The binder covers a run of strands and their flanking loops on the ChsH2 rubredoxin-like zinc ribbon domain-containing protein from Candidatus Methanollivieraceae. Valines and isoleucines fill the middle of this surface, with tyrosines and charged residues around them. All structures and binding outcomes here are computed, and none was measured.

The target sequence, possibly one domain of the protein, is: MMNGGYCEHCGRIFYPERKYTCPYCGSNEMKRIKLPERGRIISYAVKKDKDVVTVVELSNGCRIIGVVKGDRIKRDVKIYKNEEGIIEILKEFDLLEY

The starting binder, an 84-residue miniprotein, is: DEEEELLNAIAENFDDYRALLRFVRRKFGPKGLEIFMELFESIQKELEKIRDEDRKNGKDDKFRELIRAFVQVFLKEVERAKNQ

Structure prediction before any mutation:
């Protein structure tokens, strides 16, 4: 679902994917890659309205920003891209979670 | 302070990404620029949505609040990178 880029020249992984040039080195040698949907929160800051801005490190090492609504944050999260193209974090409340 | 300075730079240069990146490189060096690019682009659409919503009401307080939270995590990641 979520696609990022991989630069063959500098080896960087990034989101969102780019059409023309790598945002880090300017090379046009890039591949589209499918990003993992799972990651963990490695850093955060709390907004005044108690939503939390997080840095999520995906399982492939790519780091993205996600915003979590509410007051409960688990370290391990799943992400998805909504209809507006905004990254949302799913708090994992899977009933089969064991 | 660095938090307010970067917050203002992001808010004032939101539509001029290259100017914003020049500011970040100047203030935080090449490594700080890399961290900024890594993190900022994943939240740009949400920031744009919030800014548009604020503008409908003649405000910018939610837009700046989200920027502030982003700046706080960015500064934490810059500090973490210094300790590698």
């Amino acid at each position: 679902m979520m696609n990022g880029g991989y630069c063959e020249h500098c080896g960087r992984i990034f989101y969102p994917e780019r059409k023309y040039t790598c945002p880090y080195c300017g090379s046009n040698e890039m591949k589209r890659i499918k990003l993992p949907e799972r990651g963990r929160i490695i850093s955060y800051a709390v907004k005044k309205d108690k939503d939390v801005v997080t840095v999520v490190e995906l399982s492939n090492g790519c780091r993205i920003i996600g915003v979590v609504k509410g007051d409960r944050i688990k370290r391990d999260v799943k992400i998805y891209k909504n209809e507006e193209g905004i990254i949302e974090i799913l708090k994992e409340f899977d009933l089969l979670e064991y | 302070d660095e938090e307010e300075e970067l917050l203002n730079a992001i808010a004032e240069n939101f539509d001029d990404y290259r100017a914003l990146l020049r500011f970040v490189r100047r203030k935080f060096g090449p490594k700080g620029l890399e961290i900024f690019m890594e993190l900022f682009e994943s939240i740009q659409k949400e920031l744009e949505k919030i800014r548009d919503e604020d503008r409908k009401n003649g405000k910018d307080d939610k837009f700046r609040e989200l920027i502030r939270a982003f700046v706080q995590v960015f500064l934490k990641e810059v500090e973490r990178a210094k300790n590698q």

Binder helix 3 runs from the target's Arg12 and Tyr24, across Ile65, to Ile86. Helix 4 lies along the target's strand and loop from Ile42 to Asp49. Every mutation is in the binder, and each design is built on and compared with the best design so far.

The first design combines E34D and E65D. Glu34 in helix 3 packs on target Arg12 and Tyr24 and forms a salt bridge with the arginine, while Glu65 in helix 4 lies against Lys47 and Lys48. The pair is predicted to be helpful and is kept. Asp34 retains the salt bridge, Asp65 gives up a backbone hydrogen bond to target Asp49, and binder Leu66 now reaches Lys47. Shorter acids may allow a closer fit, though neither can be credited alone.

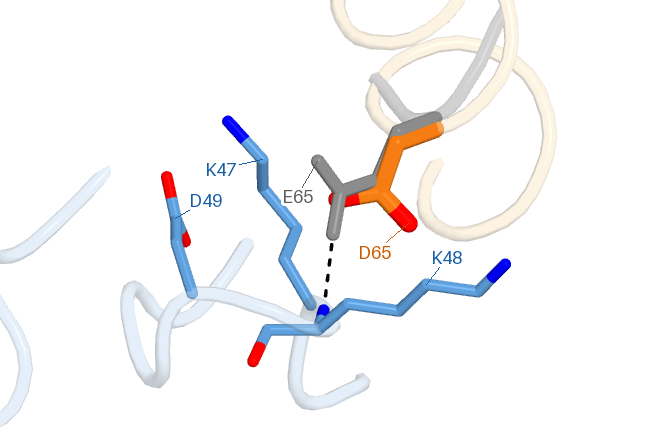
E65D beside Lys47, Lys48 and Asp49, with the old side chain gray, the new one orange and the target's residues blue. These views use one predicted model apiece and draw its polar contacts as dashes; some don't hold up in repeat predictions, and the text doesn't count them.

Next come I43Q and D65F. Ile43 in helix 3 rests on target Ile65, and Asp65 hydrogen-bonds to the backbone of target Lys48. Together they are predicted to diminish binding sharply, and no reliable complex emerges. A polar amide may suit the hydrophobic center poorly, as may an aromatic ring the charged loop.

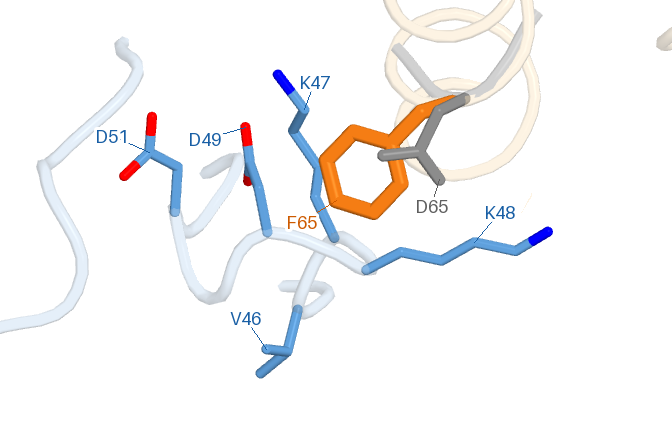
D65F overlaid on the earlier pose, near target Lys47, Lys48 and Asp49.

S42K replaces a helix 3 serine that sits against target Tyr15 and Ile64 and hydrogen-bonds to the backbone of Ile65. It is predicted to be very harmful, leaving the binder's placement uncertain. Lysine is probably too long for this pocket and unable to reproduce the short hydroxyl's bond.

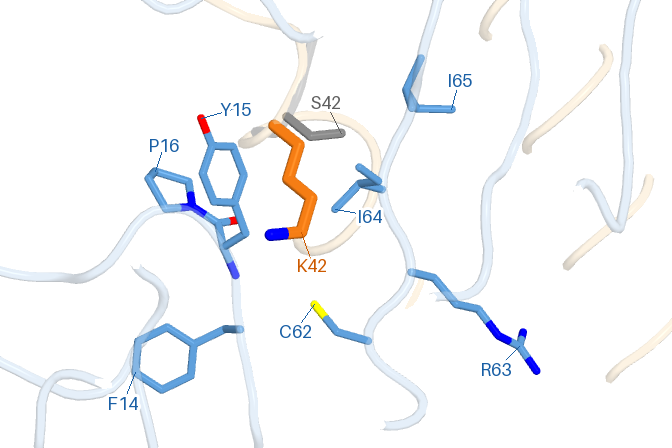
S42K overlaid on the earlier pose, among target Tyr15, Ile64 and Ile65.

D65W and L66E change neighbors in helix 4 that both touch target Lys47. The prediction is that they greatly diminish binding. Glu66 gains a salt bridge to Lys47, but Trp65 keeps only its packing on Lys48, and helix 3 loses contact with target Val67 and Gly85. The new charge pair apparently cannot offset a poorer fit.

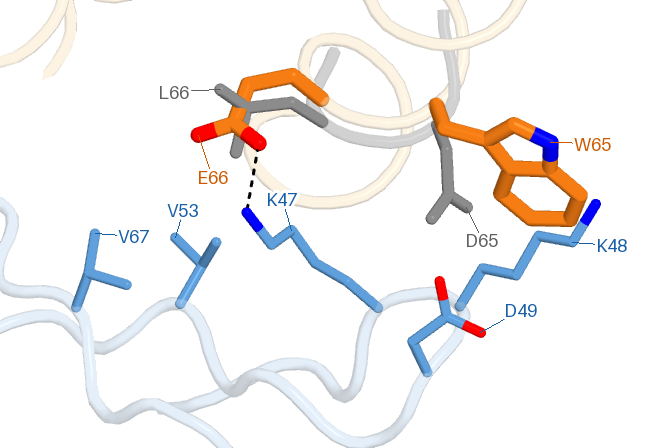
D65W and L66E near target Lys47, Lys48 and Val53.

Farther along helix 4, R80Y removes an arginine that hydrogen-bonds to the backbone of target Ile42, close to the similarly charged Arg63. This is predicted to be severely harmful, and no convincing binding mode is found. The arginine's reach and hydrogen bonding likely outweigh any repulsion.

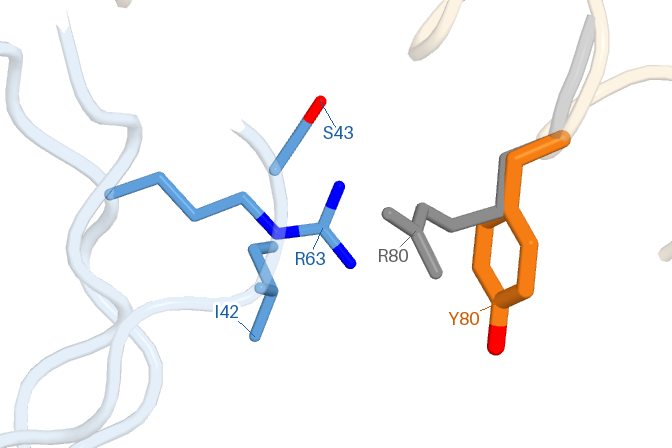
R80Y overlaid on the earlier pose, beside target Ile42, Ser43 and Arg63.

P30K and E38Q both fall in helix 3. Pro30 has no consistent target contact, whereas Glu38 packs on target Arg63 and hydrogen-bonds to its backbone. The combination is predicted to boost binding and becomes the best design so far. Lys30 grazes target Pro23 and Tyr24, and Gln38 still lies on Arg63. These modest changes do not explain the gain.

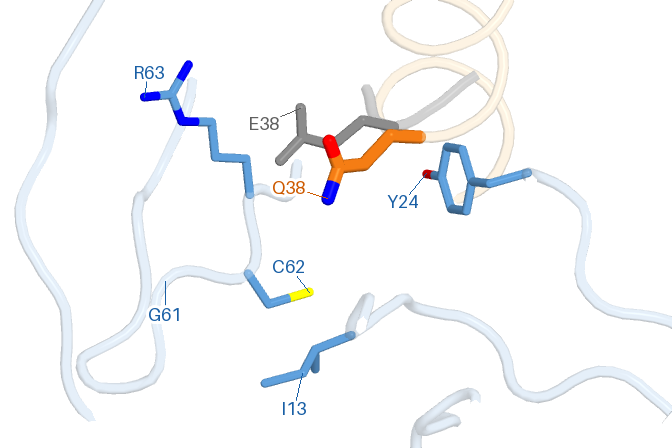
E38Q near target Ile13, Tyr24 and Arg63.

E46Y alters a helix 3 glutamate that lies on target Val67 and Ile86. The mutation is predicted to be helpful and carries forward. Tyr46 keeps both contacts and adds a hydrogen bond to target Lys47. Its ring probably covers the hydrophobic pair better than a carboxylate does, while its hydroxyl reaches the polar rim.

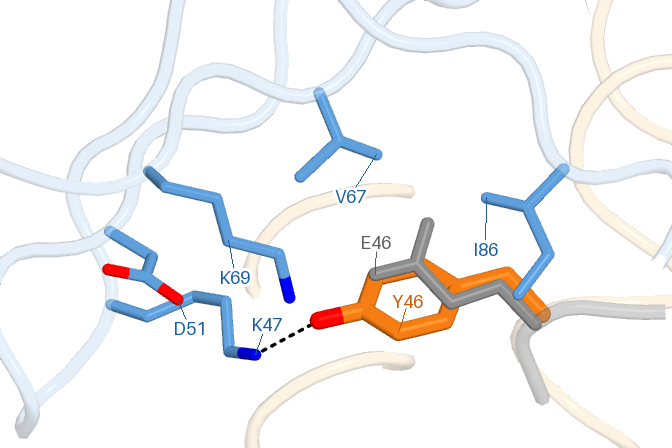
E46Y with target Lys47, Asp51, Val67 and Ile86.

E41D shortens the helix 3 acid that forms a salt bridge with target Arg18. This one is predicted to be harmless but no improvement, so Glu41 stays. Asp41 makes the same bridge, suggesting that either length can deliver the charge.

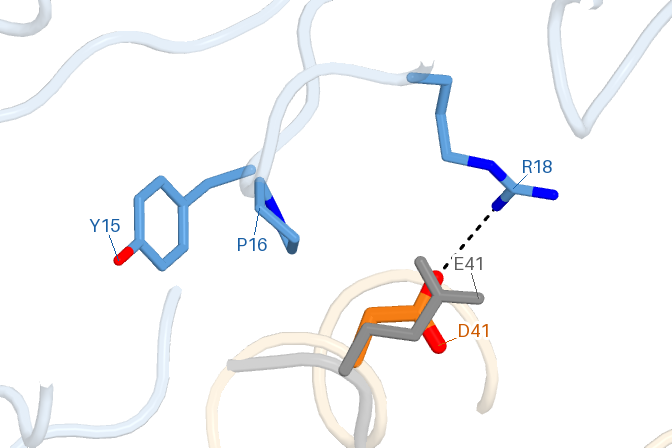
E41D near target Tyr15, Pro16 and Arg18.

With L66G, helix 4 loses a leucine that packs on target Lys47. The change is predicted to boost binding and is adopted. Gly66 hardly touches the lysine, but binder Ile43 now reaches target Val53 and binder Lys49 reaches Ile86, although Gln38 loses a backbone hydrogen bond. Glycine usually destabilizes a helix, yet here the freed space may let the binder settle closer.

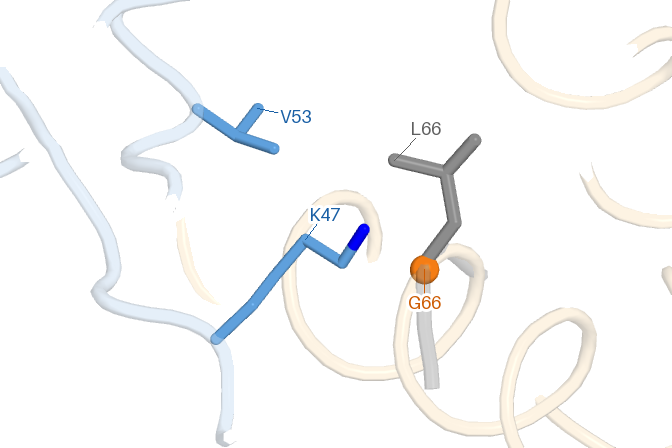
L66G beside target Lys47 and Val53.

E41L and S42Y come as a pair. Glu41 touches target Pro16 and pairs with Arg18, and Ser42 bonds to the backbone of Ile65. They are predicted to be strongly harmful. Tyr42 packs on target Tyr15, Ile64, Ile65 and Ile87 and bonds to the backbone of Tyr15 instead, while Leu41 only skims the surface. Broader packing seemingly fails to replace the two original polar links.

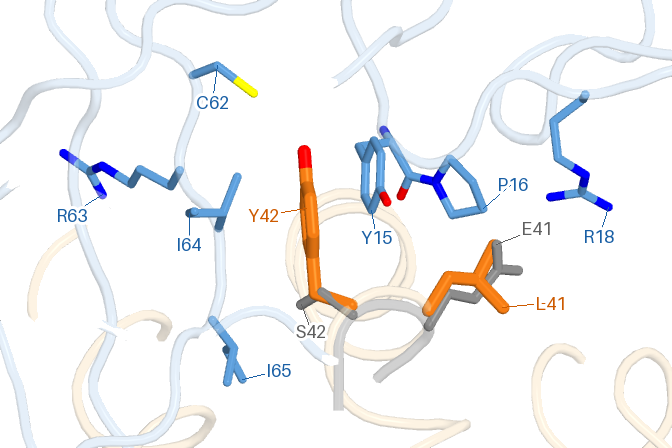
S42Y and E41L among target Tyr15, Arg18, Ile64 and Ile65.

Another design joins L39N with E77Q. Leu39 in helix 3 packs on target Val55, Arg63 and Ile65. Glu77 in helix 4 touches target Ile42 and Val55, hydrogen-bonds to Ser43 and forms a salt bridge with Arg63. The two are predicted to diminish binding. Asn39 keeps only Ile65 and Gln77 only Val55, so both packing and polar contacts thin out.

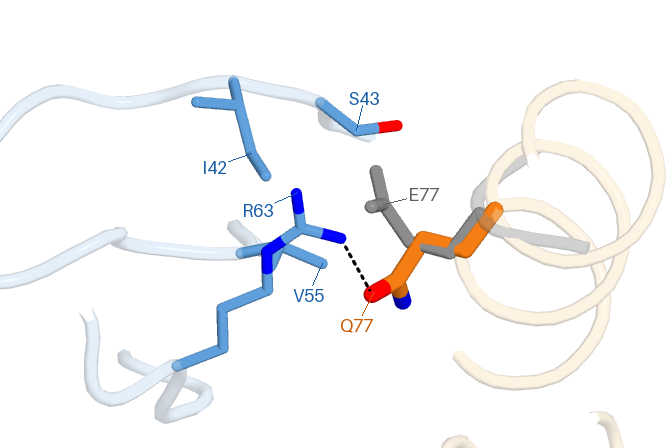
E77Q near target Ser43, Val55 and Arg63.

E77Q is then tried alone, again changing the partner of target Ser43 and Arg63. It is predicted to be harmless, with no gain, and Glu77 remains. Gln77 now hydrogen-bonds to Arg63, which may stand in for the salt bridge. That points to L39N as the main liability in the previous pair.

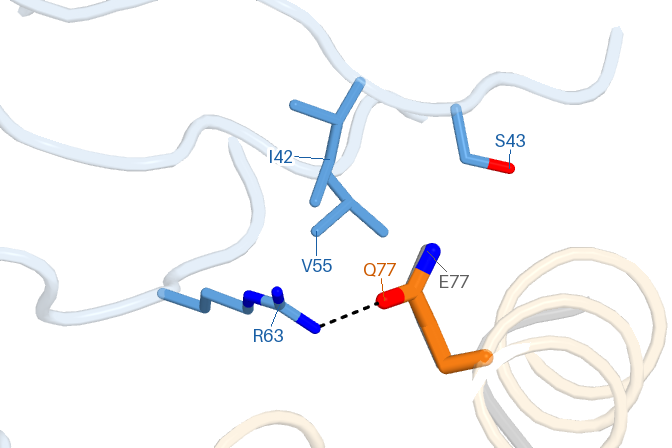
E77Q with target Ile42, Ser43, Val55 and Arg63.

E41K reverses the charge of the glutamate paired with target Arg18. A large predicted loss of binding follows, with no dependable pose. Lysine would face a like charge, and since aspartate is tolerated, the negative charge seems to be what counts.

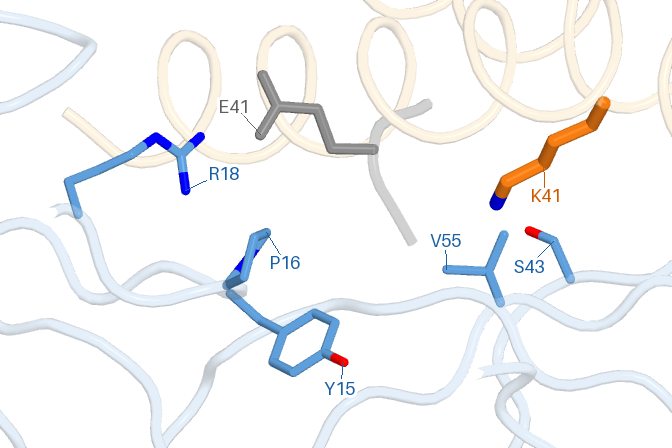
E41K overlaid on the earlier pose, near target Tyr15, Pro16 and Arg18.

G66Q puts a side chain on the glycine that just brushes target Lys47. It is predicted to be very harmful. Gln66 makes only glancing contact with target Lys50, Asp51 and Val53, and binder Lys49 leaves Ile86. As glycine also outperforms leucine, bulk here probably hinders close seating.

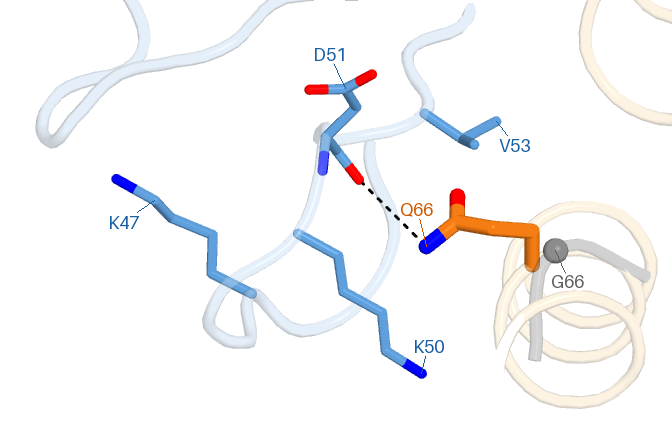
G66Q near target Lys47, Lys50, Asp51 and Val53.

K30R and S42E change a lysine that grazes target Tyr24 and the serine bonded to the backbone of Ile65. This design is predicted to diminish binding greatly. Arg30 stays peripheral, while Glu42 touches target Tyr15 and Ile87 without the backbone bond, and binder Leu39 and Ile43 each lose a contact. S42E is the likelier cause, given lysine's result at that position.

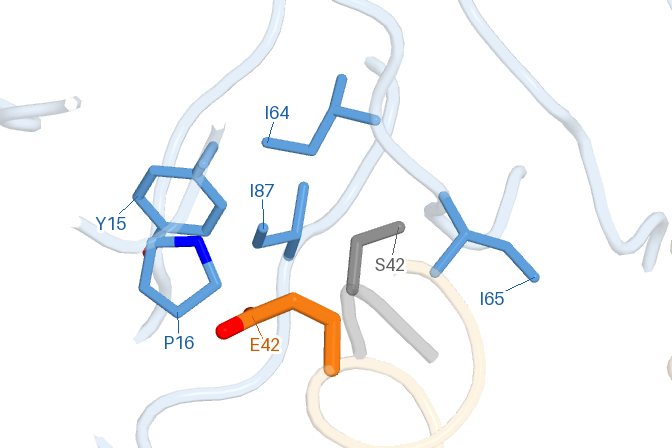
S42E among target Tyr15, Ile64, Ile65 and Ile87.

L39M swaps one hydrophobic residue for another where the binder meets target Val55, Arg63 and Ile65. The swap is predicted to be highly harmful. Met39 retains only Ile65, and binder Glu77 loses its hold on Ser43 and Val55. Asparagine sheds the same two contacts at position 39, so leucine's branched, nonpolar shape appears to matter.

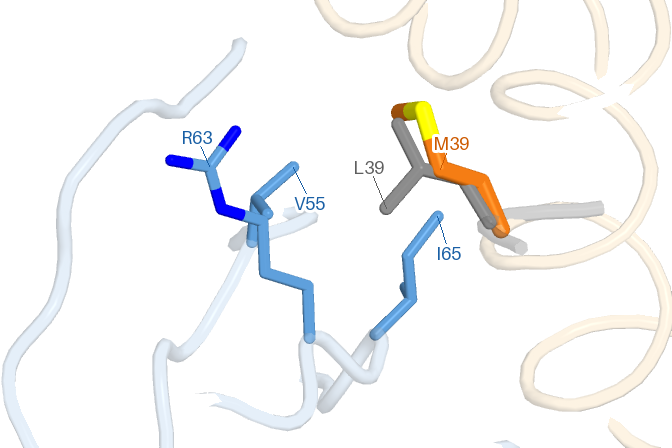
L39M against target Val55, Arg63 and Ile65.

E41Q and Y46Q place two amides on helix 3. Glu41 pairs with target Arg18, while Tyr46 covers Val67 and Ile86 and now hydrogen-bonds to both Lys47 and Asp51. Predicted binding diminishes steeply. Gln41 trades the salt bridge for a hydrogen bond, and Gln46 touches only Ile86. Either loss could be responsible.

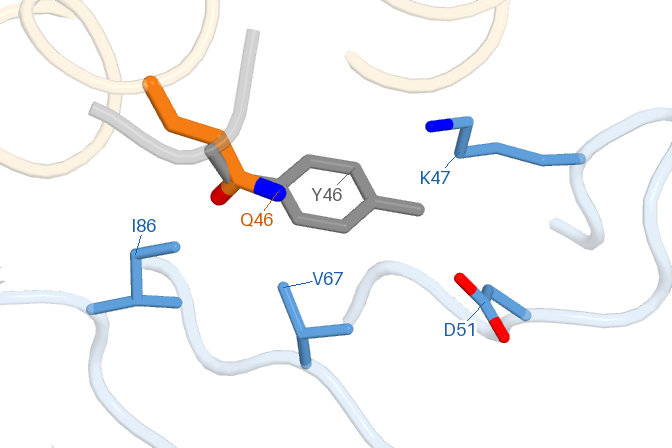
Y46Q with target Lys47, Asp51, Val67 and Ile86.

Q38E and Q72L replace glutamines that lie on target Arg63 and Ala45, respectively. They are predicted to be harmless, though no better, and are not kept. Glu38 gains a salt bridge to Arg63, and Leu72 still packs on Ala45. Both sites may be permissive, unless the two effects cancel.

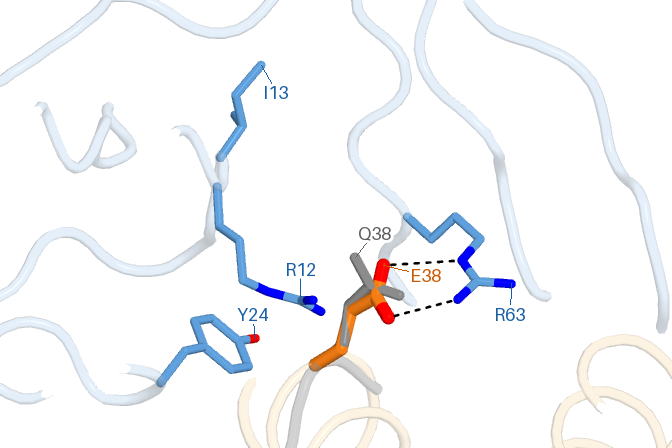
Q38E near target Arg12, Tyr24 and Arg63.

Y46E and K76M remove the tyrosine spanning target Lys47, Asp51, Val67 and Ile86, plus a helix 4 lysine that touches Ser43 and bonds to the backbone of Tyr44. The pair is predicted to be severely harmful, yielding no trustworthy complex. Earlier designs dock with Glu46, so losing the lysine's hydrogen bond may add to the cost.

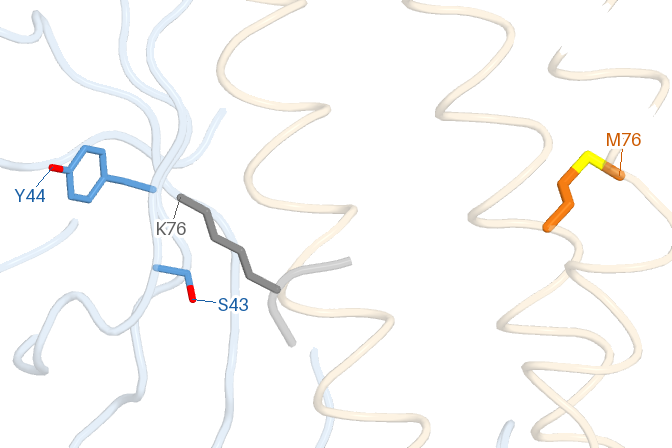
K76M overlaid on the earlier pose, beside target Ser43 and Tyr44.

The best design overall carries P30K, E34D, E38Q, E46Y, E65D and L66G. It is predicted to bind far better than the start, with a confidently modelled interface.

Its sequence is: DEEEELLNAIAENFDDYRALLRFVRRKFGKKGLDIFMQLFESIQKYLEKIRDEDRKNGKDDKFRDGIRAFVQVFLKEVERAKNQ

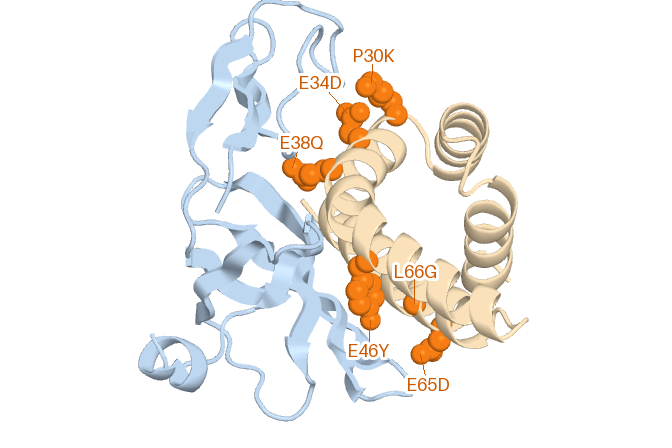
The final complex, with the target pale blue, the binder pale orange and side chains that differ from the start as orange spheres.

For this target, the predictions favor a closely fitted hydrophobic center. Binder Leu39, Ile43, Ala69, Phe70 and Val73 cover target Val53, Val55 and Ile65, and even methionine is a poor substitute at 39. Tyrosine is preferred at 46, where it spans hydrophobic surface and polar rim. Small residues do best at two sites: serine at 42, bonded to the target's backbone, and glycine at 66.

Around that center, the predictions favor an acid at binder position 41 facing target Arg18, and arginine at 80 reaching the backbone of Ile42. Asp34, Asp65 and Lys76 are reasonable to keep, though they are only tested in pairs. Position 77 accepts glutamate or glutamine, and 38 and 72 also look flexible. The changes to avoid are bulk at 42 or 66, a positive charge at 41, replacing Leu39 or Arg80, and probably aromatics at 65 or polar residues in the center.